# Shaping a minibinder against a bacterial ester cyclase

The starting design is a 65-residue helical minibinder that rests against a bacterial ester cyclase mainly through its first and fourth helices.

Starting design: MSEEEFMQALSIFAQVYPDEARDLGSELNNEDFRELYRAFQNGEIDYNELFKRMAEIVERARRRR

Target: MHSDNPKLVVLRFNREVIEGGNRASFDALMAPDFVNWSAPDASLRGAENMWKTFDSVLRPAFDGLRVEIHDQLLDGDKVATRKTISGKHTGLLLGIEPIGQPLSIDVIDIVRVRDGQYVEHWGINTLAAVIAQLRGSE

Predicted complex (target, then binder):
């Protein structure tokens, strides 16, 4: 059995960090030179900013936050993942009062994995569209 | 909270509140905005509350026009 499967690294991140909020898992899974290329500014591309997005924005806004992985594709050291992050909207989300109903955010990202750790991330997601839809129905 | 985190919040705000973000720029130096920055830096409000307050600042300014 291969212990360094990049797909398993990504699965672990989604279960333990995104769903579970486990900081020790986050620290173990992120390379010290990690870069999130999806961040809007170079000063915000580090691991700590990614942690705070999940821990300070998403997790407080949802009850039962979960990730459903639909596809994973491996090419060399890169894993592409198509997934849905969902939960019951029970807390303030980017200025939107909770609606008490399920919300879903679709994500496609690519992660480069080295030595069992995230080193680079590229991604797109539907969070802004979800917020726009919620603002339209207020 | 750091200045970097505040800058991130402004960037995300512009993505999800594009009309308000255009008006927020003209409000950067008002007393309400400075109070908001201080509250965020001191940890009194988080990202989610910050967005609510930024939208409220713009709405209040629009009503006075």
């Amino acid at each position: 059995m291969h212990s360094d499967n990049p797909k398993l690294v990504v699965l672990r991140f989604n279960r333990e960090v995104i769903e579970g909020g486990n900081r020790a898992s986050f620290d173990a899974l992120m390379a010290p030179d990690f870069v999130n290329w999806s961040a809007p500014d170079a000063s915000l591309r580090g691991a700590e900013n990614m942690w705070k997005t999940f821990d300070s924005v998403l997790r407080p806004a949802f009850d039962g936050l979960r990730v459903e992985i639909h596809d994973q594709l491996l090419d060399g050291d890169k894993v592409a993942t198509r997934k849905t992050i969902s939960g019951k909207h029970t807390g303030l989300l980017l200025g939107i009062e909770p609606i008490g109903q399920p919300l879903s955010i679709d994500v496609i990202d690519i992660v480069r994995v080295r030595d069992g750790q995230y080193v680079e991330h590229w991604g797109i997601n539907t969070l802004a569209a979800v917020i726009a839809q919620l603002r339209g129905s207020e | 909270m750091s200045e970097e985190e505040f800058m991130q919040a402004l960037s995300i705000f512009a993505q999800v509140y594009p009309d308000e973000a255009r008006d927020l720029g003209s409000e950067l130096n008002n007393e309400d905005f400075r109070e908001l920055y201080r509250a965020f830096q001191n940890g009194e409000i988080d990202y989610n509350e910050l967005f609510k307050r930024m939208a409220e600042i713009v709405e209040r300014a629009r009503r006075r026009r």

On binder helix 1, E5 forms a salt bridge with target K52, and Q8 hydrogen-bonds to target N49 and T53. Binder V16, Y17 and E20 gather around target R135, while helix 4 lies along the target loop from L92 to E97. All structures and binding outcomes here come from computation, not experiment.

Each trial makes substitutions in the reference, the best design so far.

## Helix 1 and the loop around target L94

What does V16I+F51V do to the starting design?

Predicted affinity decreases. Binder V16 sits against target A128 and I131, and binder F51 against target L94. The variant cannot be placed reliably, and neither substitution can be singled out as the cause.

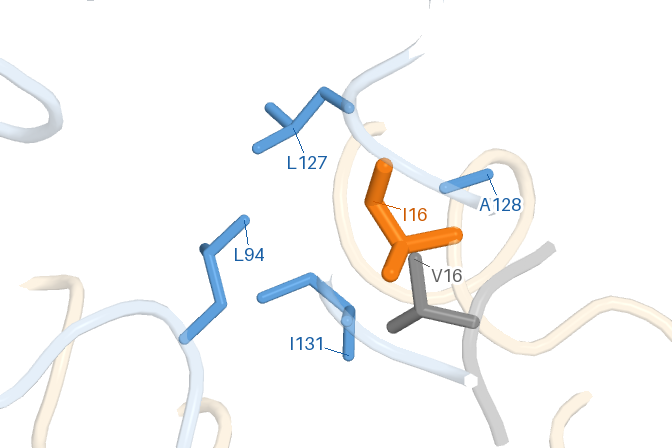
V16I near target L94, A128 and I131, with the old side chain gray, the new one orange and target residues blue. These views use one predicted model apiece and draw its polar contacts as dashes; the text counts only contacts that most of the models share.

How does F51M fare alone?

It scores below the reference. A flexible chain replaces the aromatic ring on helix 4 that meets target L94, and the binding pose becomes uncertain. Being hydrophobic is apparently not enough here.

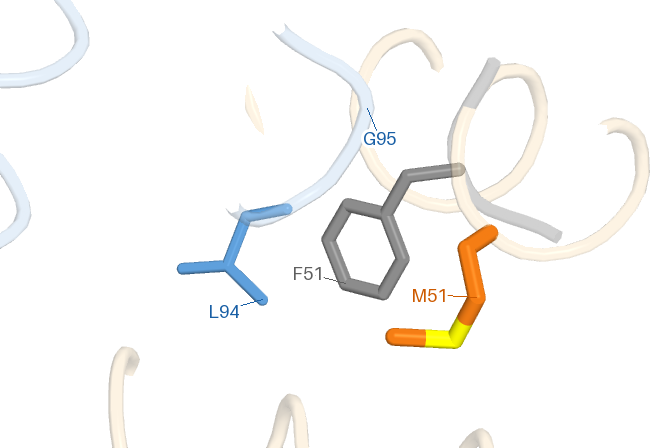
F51M beside target L94 and G95.

What follows from M7K+I12T on helix 1?

Predicted affinity is much higher, and this becomes the reference. Binder M7 and I12 only graze target L44 and L94, respectively, and their polar replacements make no lasting contact, so the contacts leave the gain unexplained.

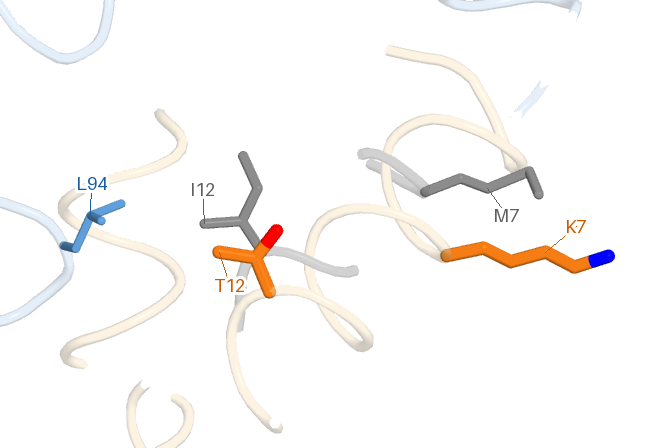
M7K and I12T, shown with target L94.

What happens with N48V on helix 4?

The variant is a far poorer predicted binder, with no dependable pose. Binder N48 hydrogen-bonds to the backbone of target V57, L92 and L94. Valine's side chain cannot make such bonds, which probably explains the loss.

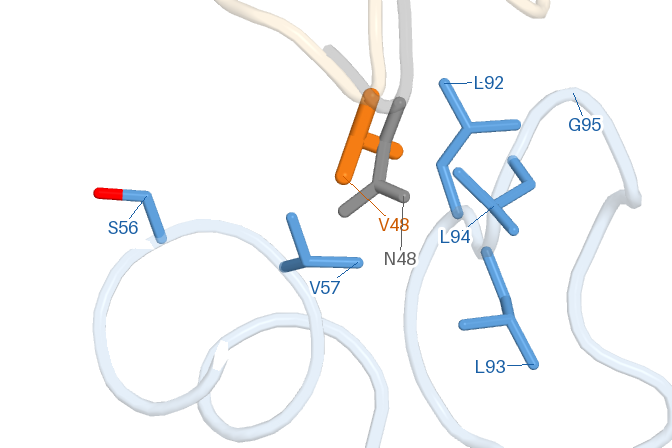
N48V laid onto the earlier pose, among target V57, L92, L93 and L94.

## The polar patch from target D41 to T53

How does E5D+S26K compare?

It scores above the reference and replaces it. The shorter binder D5 keeps the salt bridge to target K52, while position 26 on helix 2 has no steady contact before or after. Binder K7 now forms a salt bridge with target D41, hydrogen-bonds to target S43 and touches target L44. These gains may outweigh losing binder Q8's contact with target L44 and binder V16's backbone bond to target R135.

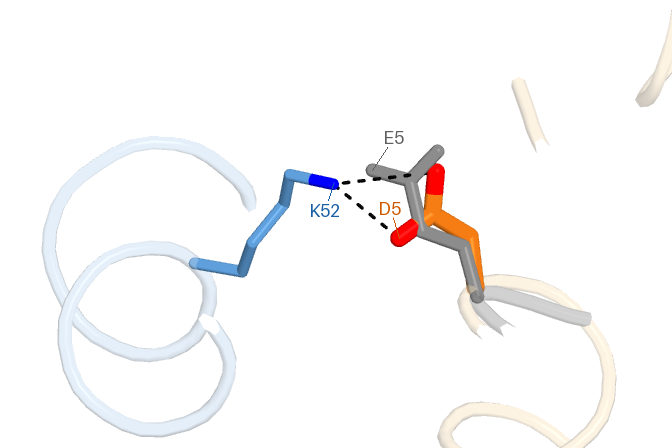
E5D beside target K52, with the old binder laid onto the new pose.

What about K7F+Q8R?

Predicted affinity decreases sharply, and no trustworthy pose emerges. Phenylalanine cannot reproduce binder K7's polar bonds to target D41 and S43, and arginine may fit poorly where binder Q8 bonds to target N49. Either could be responsible.

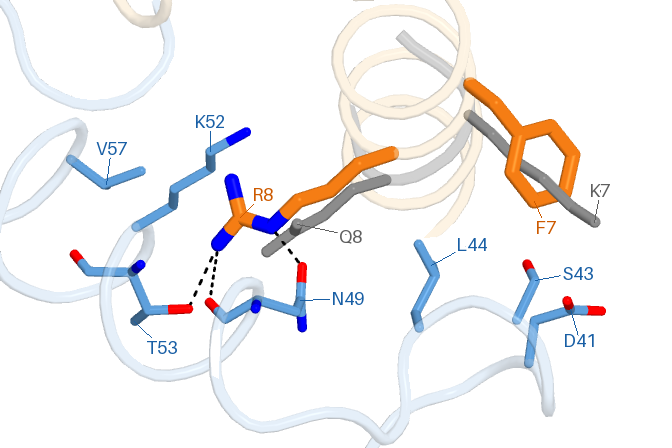
K7F and Q8R near target D41, S43, L44 and N49.

## Hydrogen bonds to the target backbone

Where does S11V+N48V land?

It scores far below the reference, with its placement unresolved. Binder S11 on helix 1 only brushes target P40 and L44. Since N48V alone is already costly, losing the asparagine's bonds to the target backbone is the likelier cause.

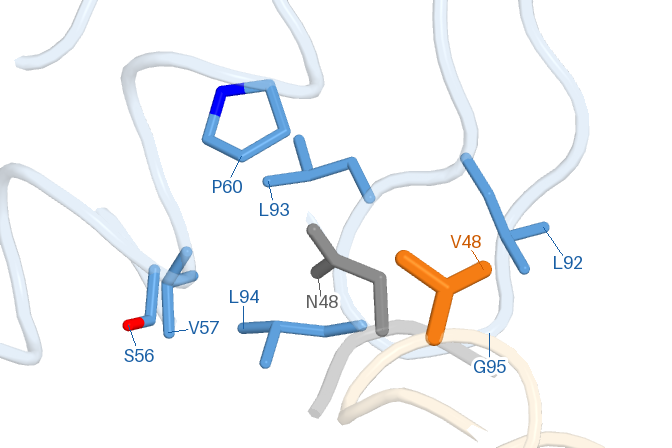
N48V overlaid on the earlier pose, near target V57, P60, L92 and L94.

What is the effect of Y17T, in the loop after helix 1?

Predicted affinity is much lower, and the pose is uncertain. Binder Y17 hydrogen-bonds to the backbone of target L94 while lying against target I131 and R135. Threonine also has a hydroxyl, but is probably too short to span these sites.

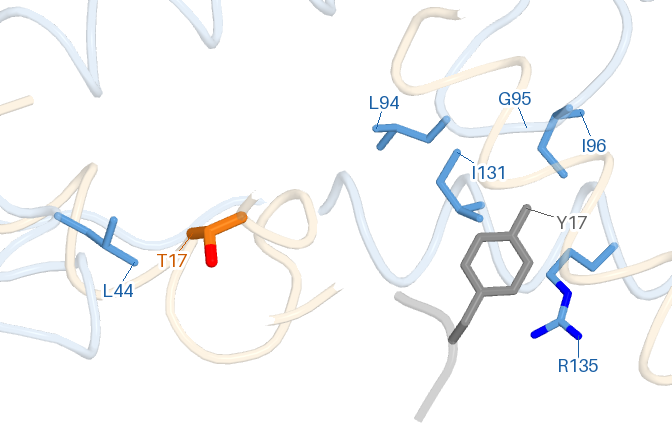
Y17T laid onto the earlier pose, near target L94, I131 and R135.

How does helix 1 respond to Q8S+V16I?

The result is a poorer predicted binder. Binder S8 still hydrogen-bonds to target N49 and now touches target L44, but loses glutamine's bond to the N49 backbone. Binder I16 stays against target A128 and I131 and regains the backbone bond to target R135. Binder K7 loses touch with target L44, while binder D5 settles against target K52. Serine's shorter reach may matter, though the trial does not isolate it.

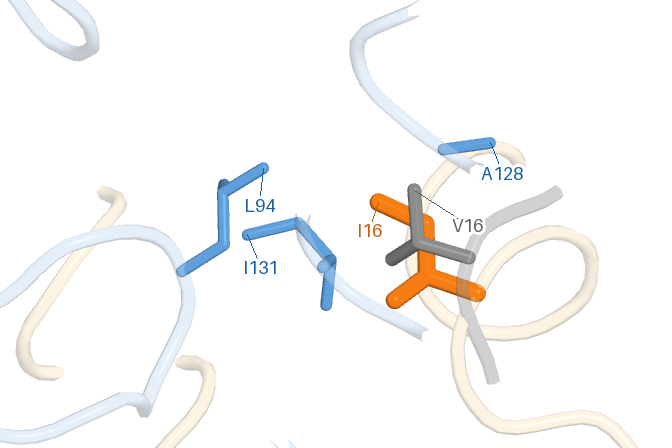
V16I beside target L94, A128 and I131.

And Q8E+F51S?

Predicted affinity decreases steeply, leaving no reliable pose. Glutamate lacks the hydrogen-bond donor that binder Q8 offers target N49, and serine puts a polar group beside the greasy target L94. Both may contribute.

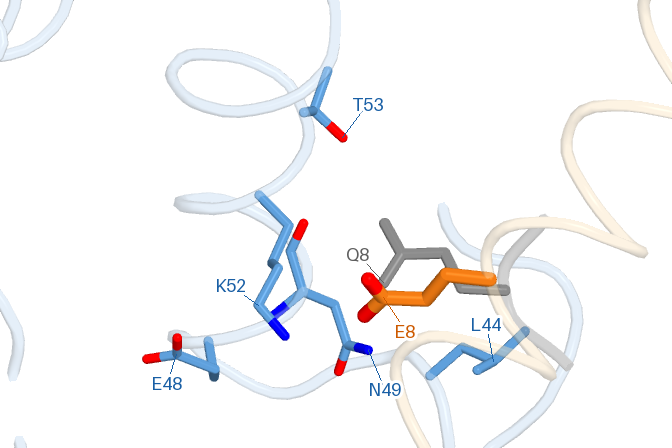
Q8E overlaid on the earlier pose, near target E48, N49, K52 and T53.

What comes of Y17V+F51I?

This pair scores far below the reference and cannot be positioned with confidence. Valine lacks both the ring of binder Y17 and the hydroxyl that reaches the target L94 backbone. That echoes Y17T, although F51I may add to the loss.

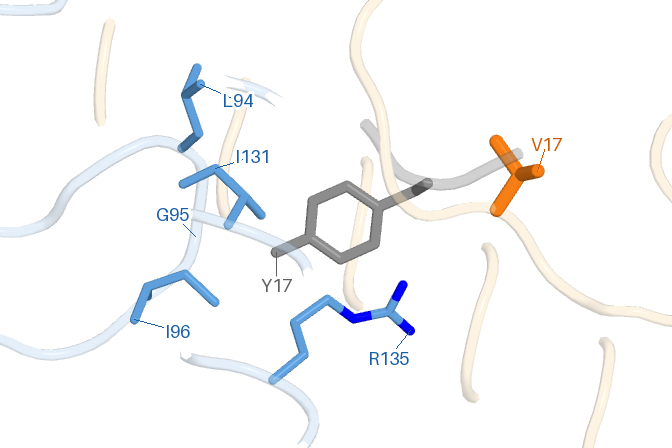
Y17V laid onto the earlier pose, beside target L94, I131 and R135.

## Side chains facing target L94, V57 and N49

What does F51A do by itself?

Predicted affinity increases, and the substitution is carried forward. Binder A51 still touches target L94, so that contact needs no ring. A small nonpolar group may fit best here, since methionine fares worse than phenylalanine. So do valine, isoleucine and serine, though each is tried only alongside another substitution.

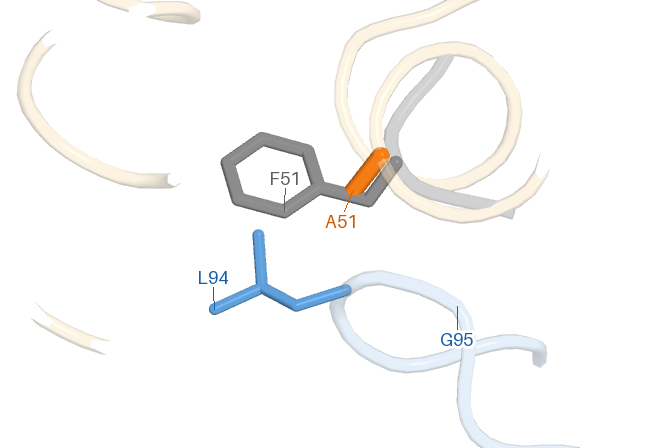
F51A next to target L94 and G95.

How does T12I+Y47H fare?

Predicted affinity is about the same, and the reference stays. Binder T12 by now touches target L94, as does isoleucine in its place. On helix 4, histidine's ring rests against target S56 and V57, as tyrosine's does.

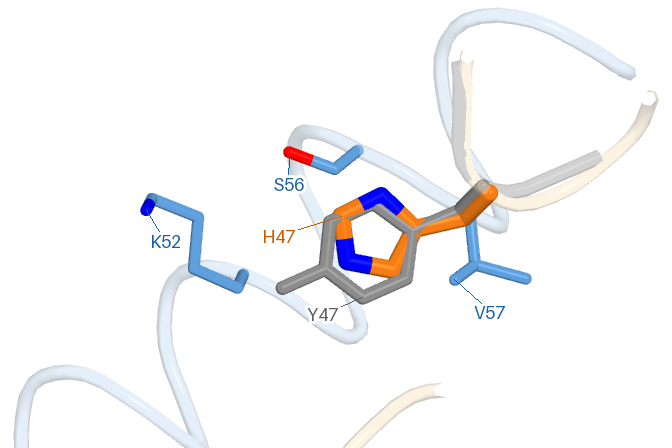
Y47H near target K52, S56 and V57.

What happens with Q8Y+E20T?

It is a much poorer predicted binder, without a settled pose. A bulky ring replaces the binder amide that bonds to target N49 and T53, and threonine on helix 2 cannot form binder E20's salt bridge with target R135. The two effects cannot be separated.

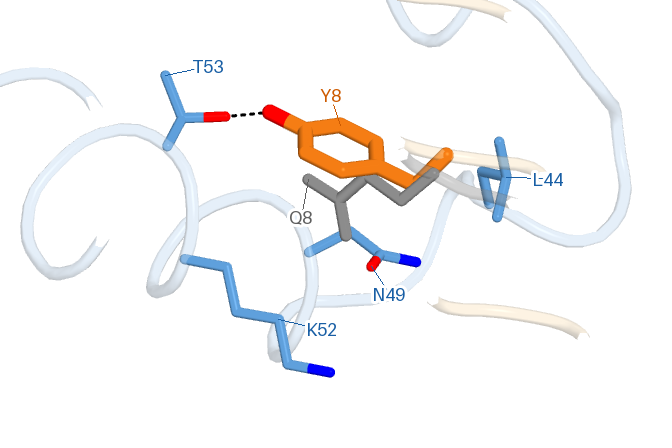
Q8Y among target L44, N49, K52 and T53.

Where does Q8M+V16A stand?

It scores below the reference. Binder M8 lies against target N49, K52 and T53 but makes none of glutamine's hydrogen bonds. Binder A16 still meets target I131 but no longer reaches target L94 or A128. Both losses plausibly count, despite added contact between binder K7 and target D41.

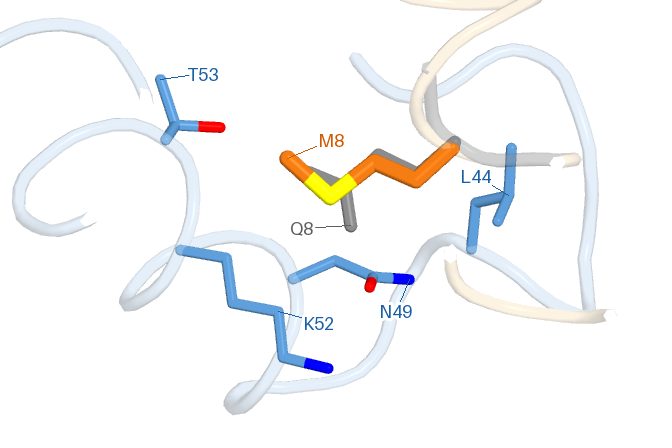
Q8M beside target N49, K52 and T53.

## Around target G95 and R135

What is the result of T12I+E20D?

Predicted affinity is higher, and the pair enters the reference. Binder position 12 returns to isoleucine, still against target L94, and binder D20 keeps the salt bridge to target R135. A more hydrophobic contact or a shorter, less mobile acid could help, but the unchanged partners do not reveal which.

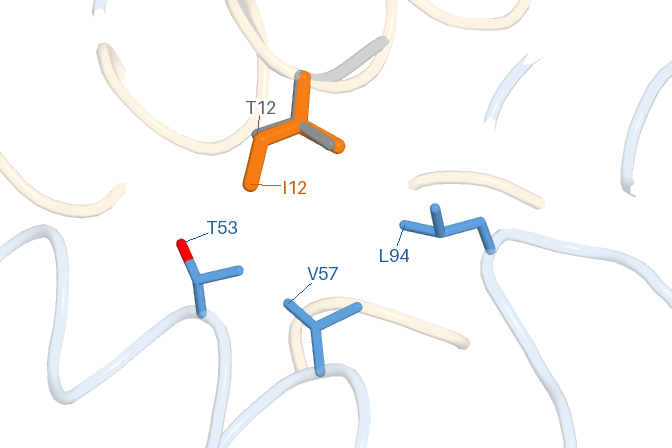
T12I near target T53, V57 and L94.

How does L36A+A55L compare?

It is a better predicted binder, and both substitutions are kept. Binder position 36 on helix 3 makes no steady contact either way. On helix 4, A55 scarcely reaches target R135, whereas leucine rests against target G95, and binder Y17 gains packing against target L94. Leucine may fill space beside the glycine, though it is not tested alone.

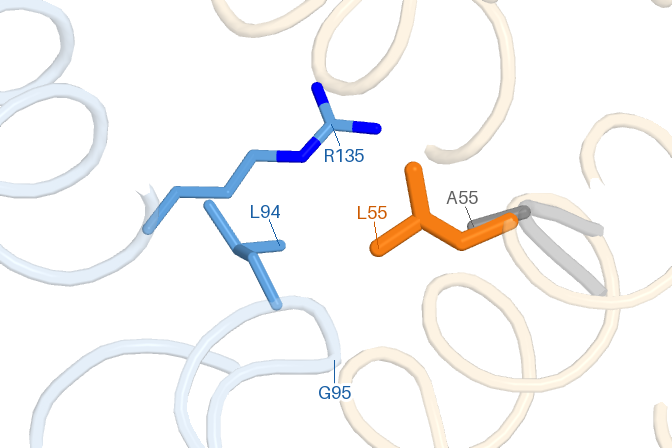
A55L beside target L94, G95 and R135.

## The whole interface

The best design overall carries E5D+M7K+E20D+S26K+L36A+F51A+A55L. It scores far above the start, and its interface is modelled with confidence.

Final design: MSEEDFKQALSIFAQVYPDDARDLGKELNNEDFREAYRAFQNGEIDYNELAKRMLEIVERARRRR

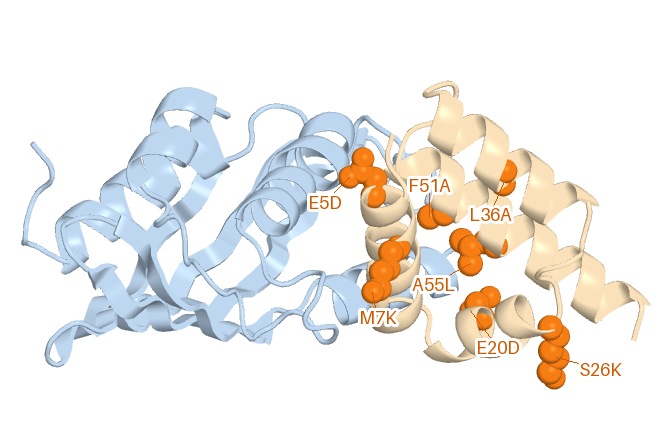
The final complex, with the target pale blue, the binder pale orange and side chains that differ from the start as orange spheres.

What does this target want from a binder?

The predictions favor hydrogen bonds to the target backbone around L94, supplied by binder N48 and Y17. Around these they favor nonpolar contact from binder I12, V16, a small A51 and a larger L55. Binder position 47 appears to accept either tyrosine or histidine.

At the polar patch, the favored designs keep binder Q8 for its bonds to target N49 and T53. Every variant replacing it scores lower, although always with a second substitution. They also match charges, with acids at binder positions 5 and 20 facing target K52 and R135, and lysine at binder position 7 facing target D41.

The predictions argue against removing the amide at binder position 48, shortening binder Y17 or placing methionine at binder position 51. With less certainty, they also discourage changing the size of binder V16 or removing the charges at binder positions 7 and 20.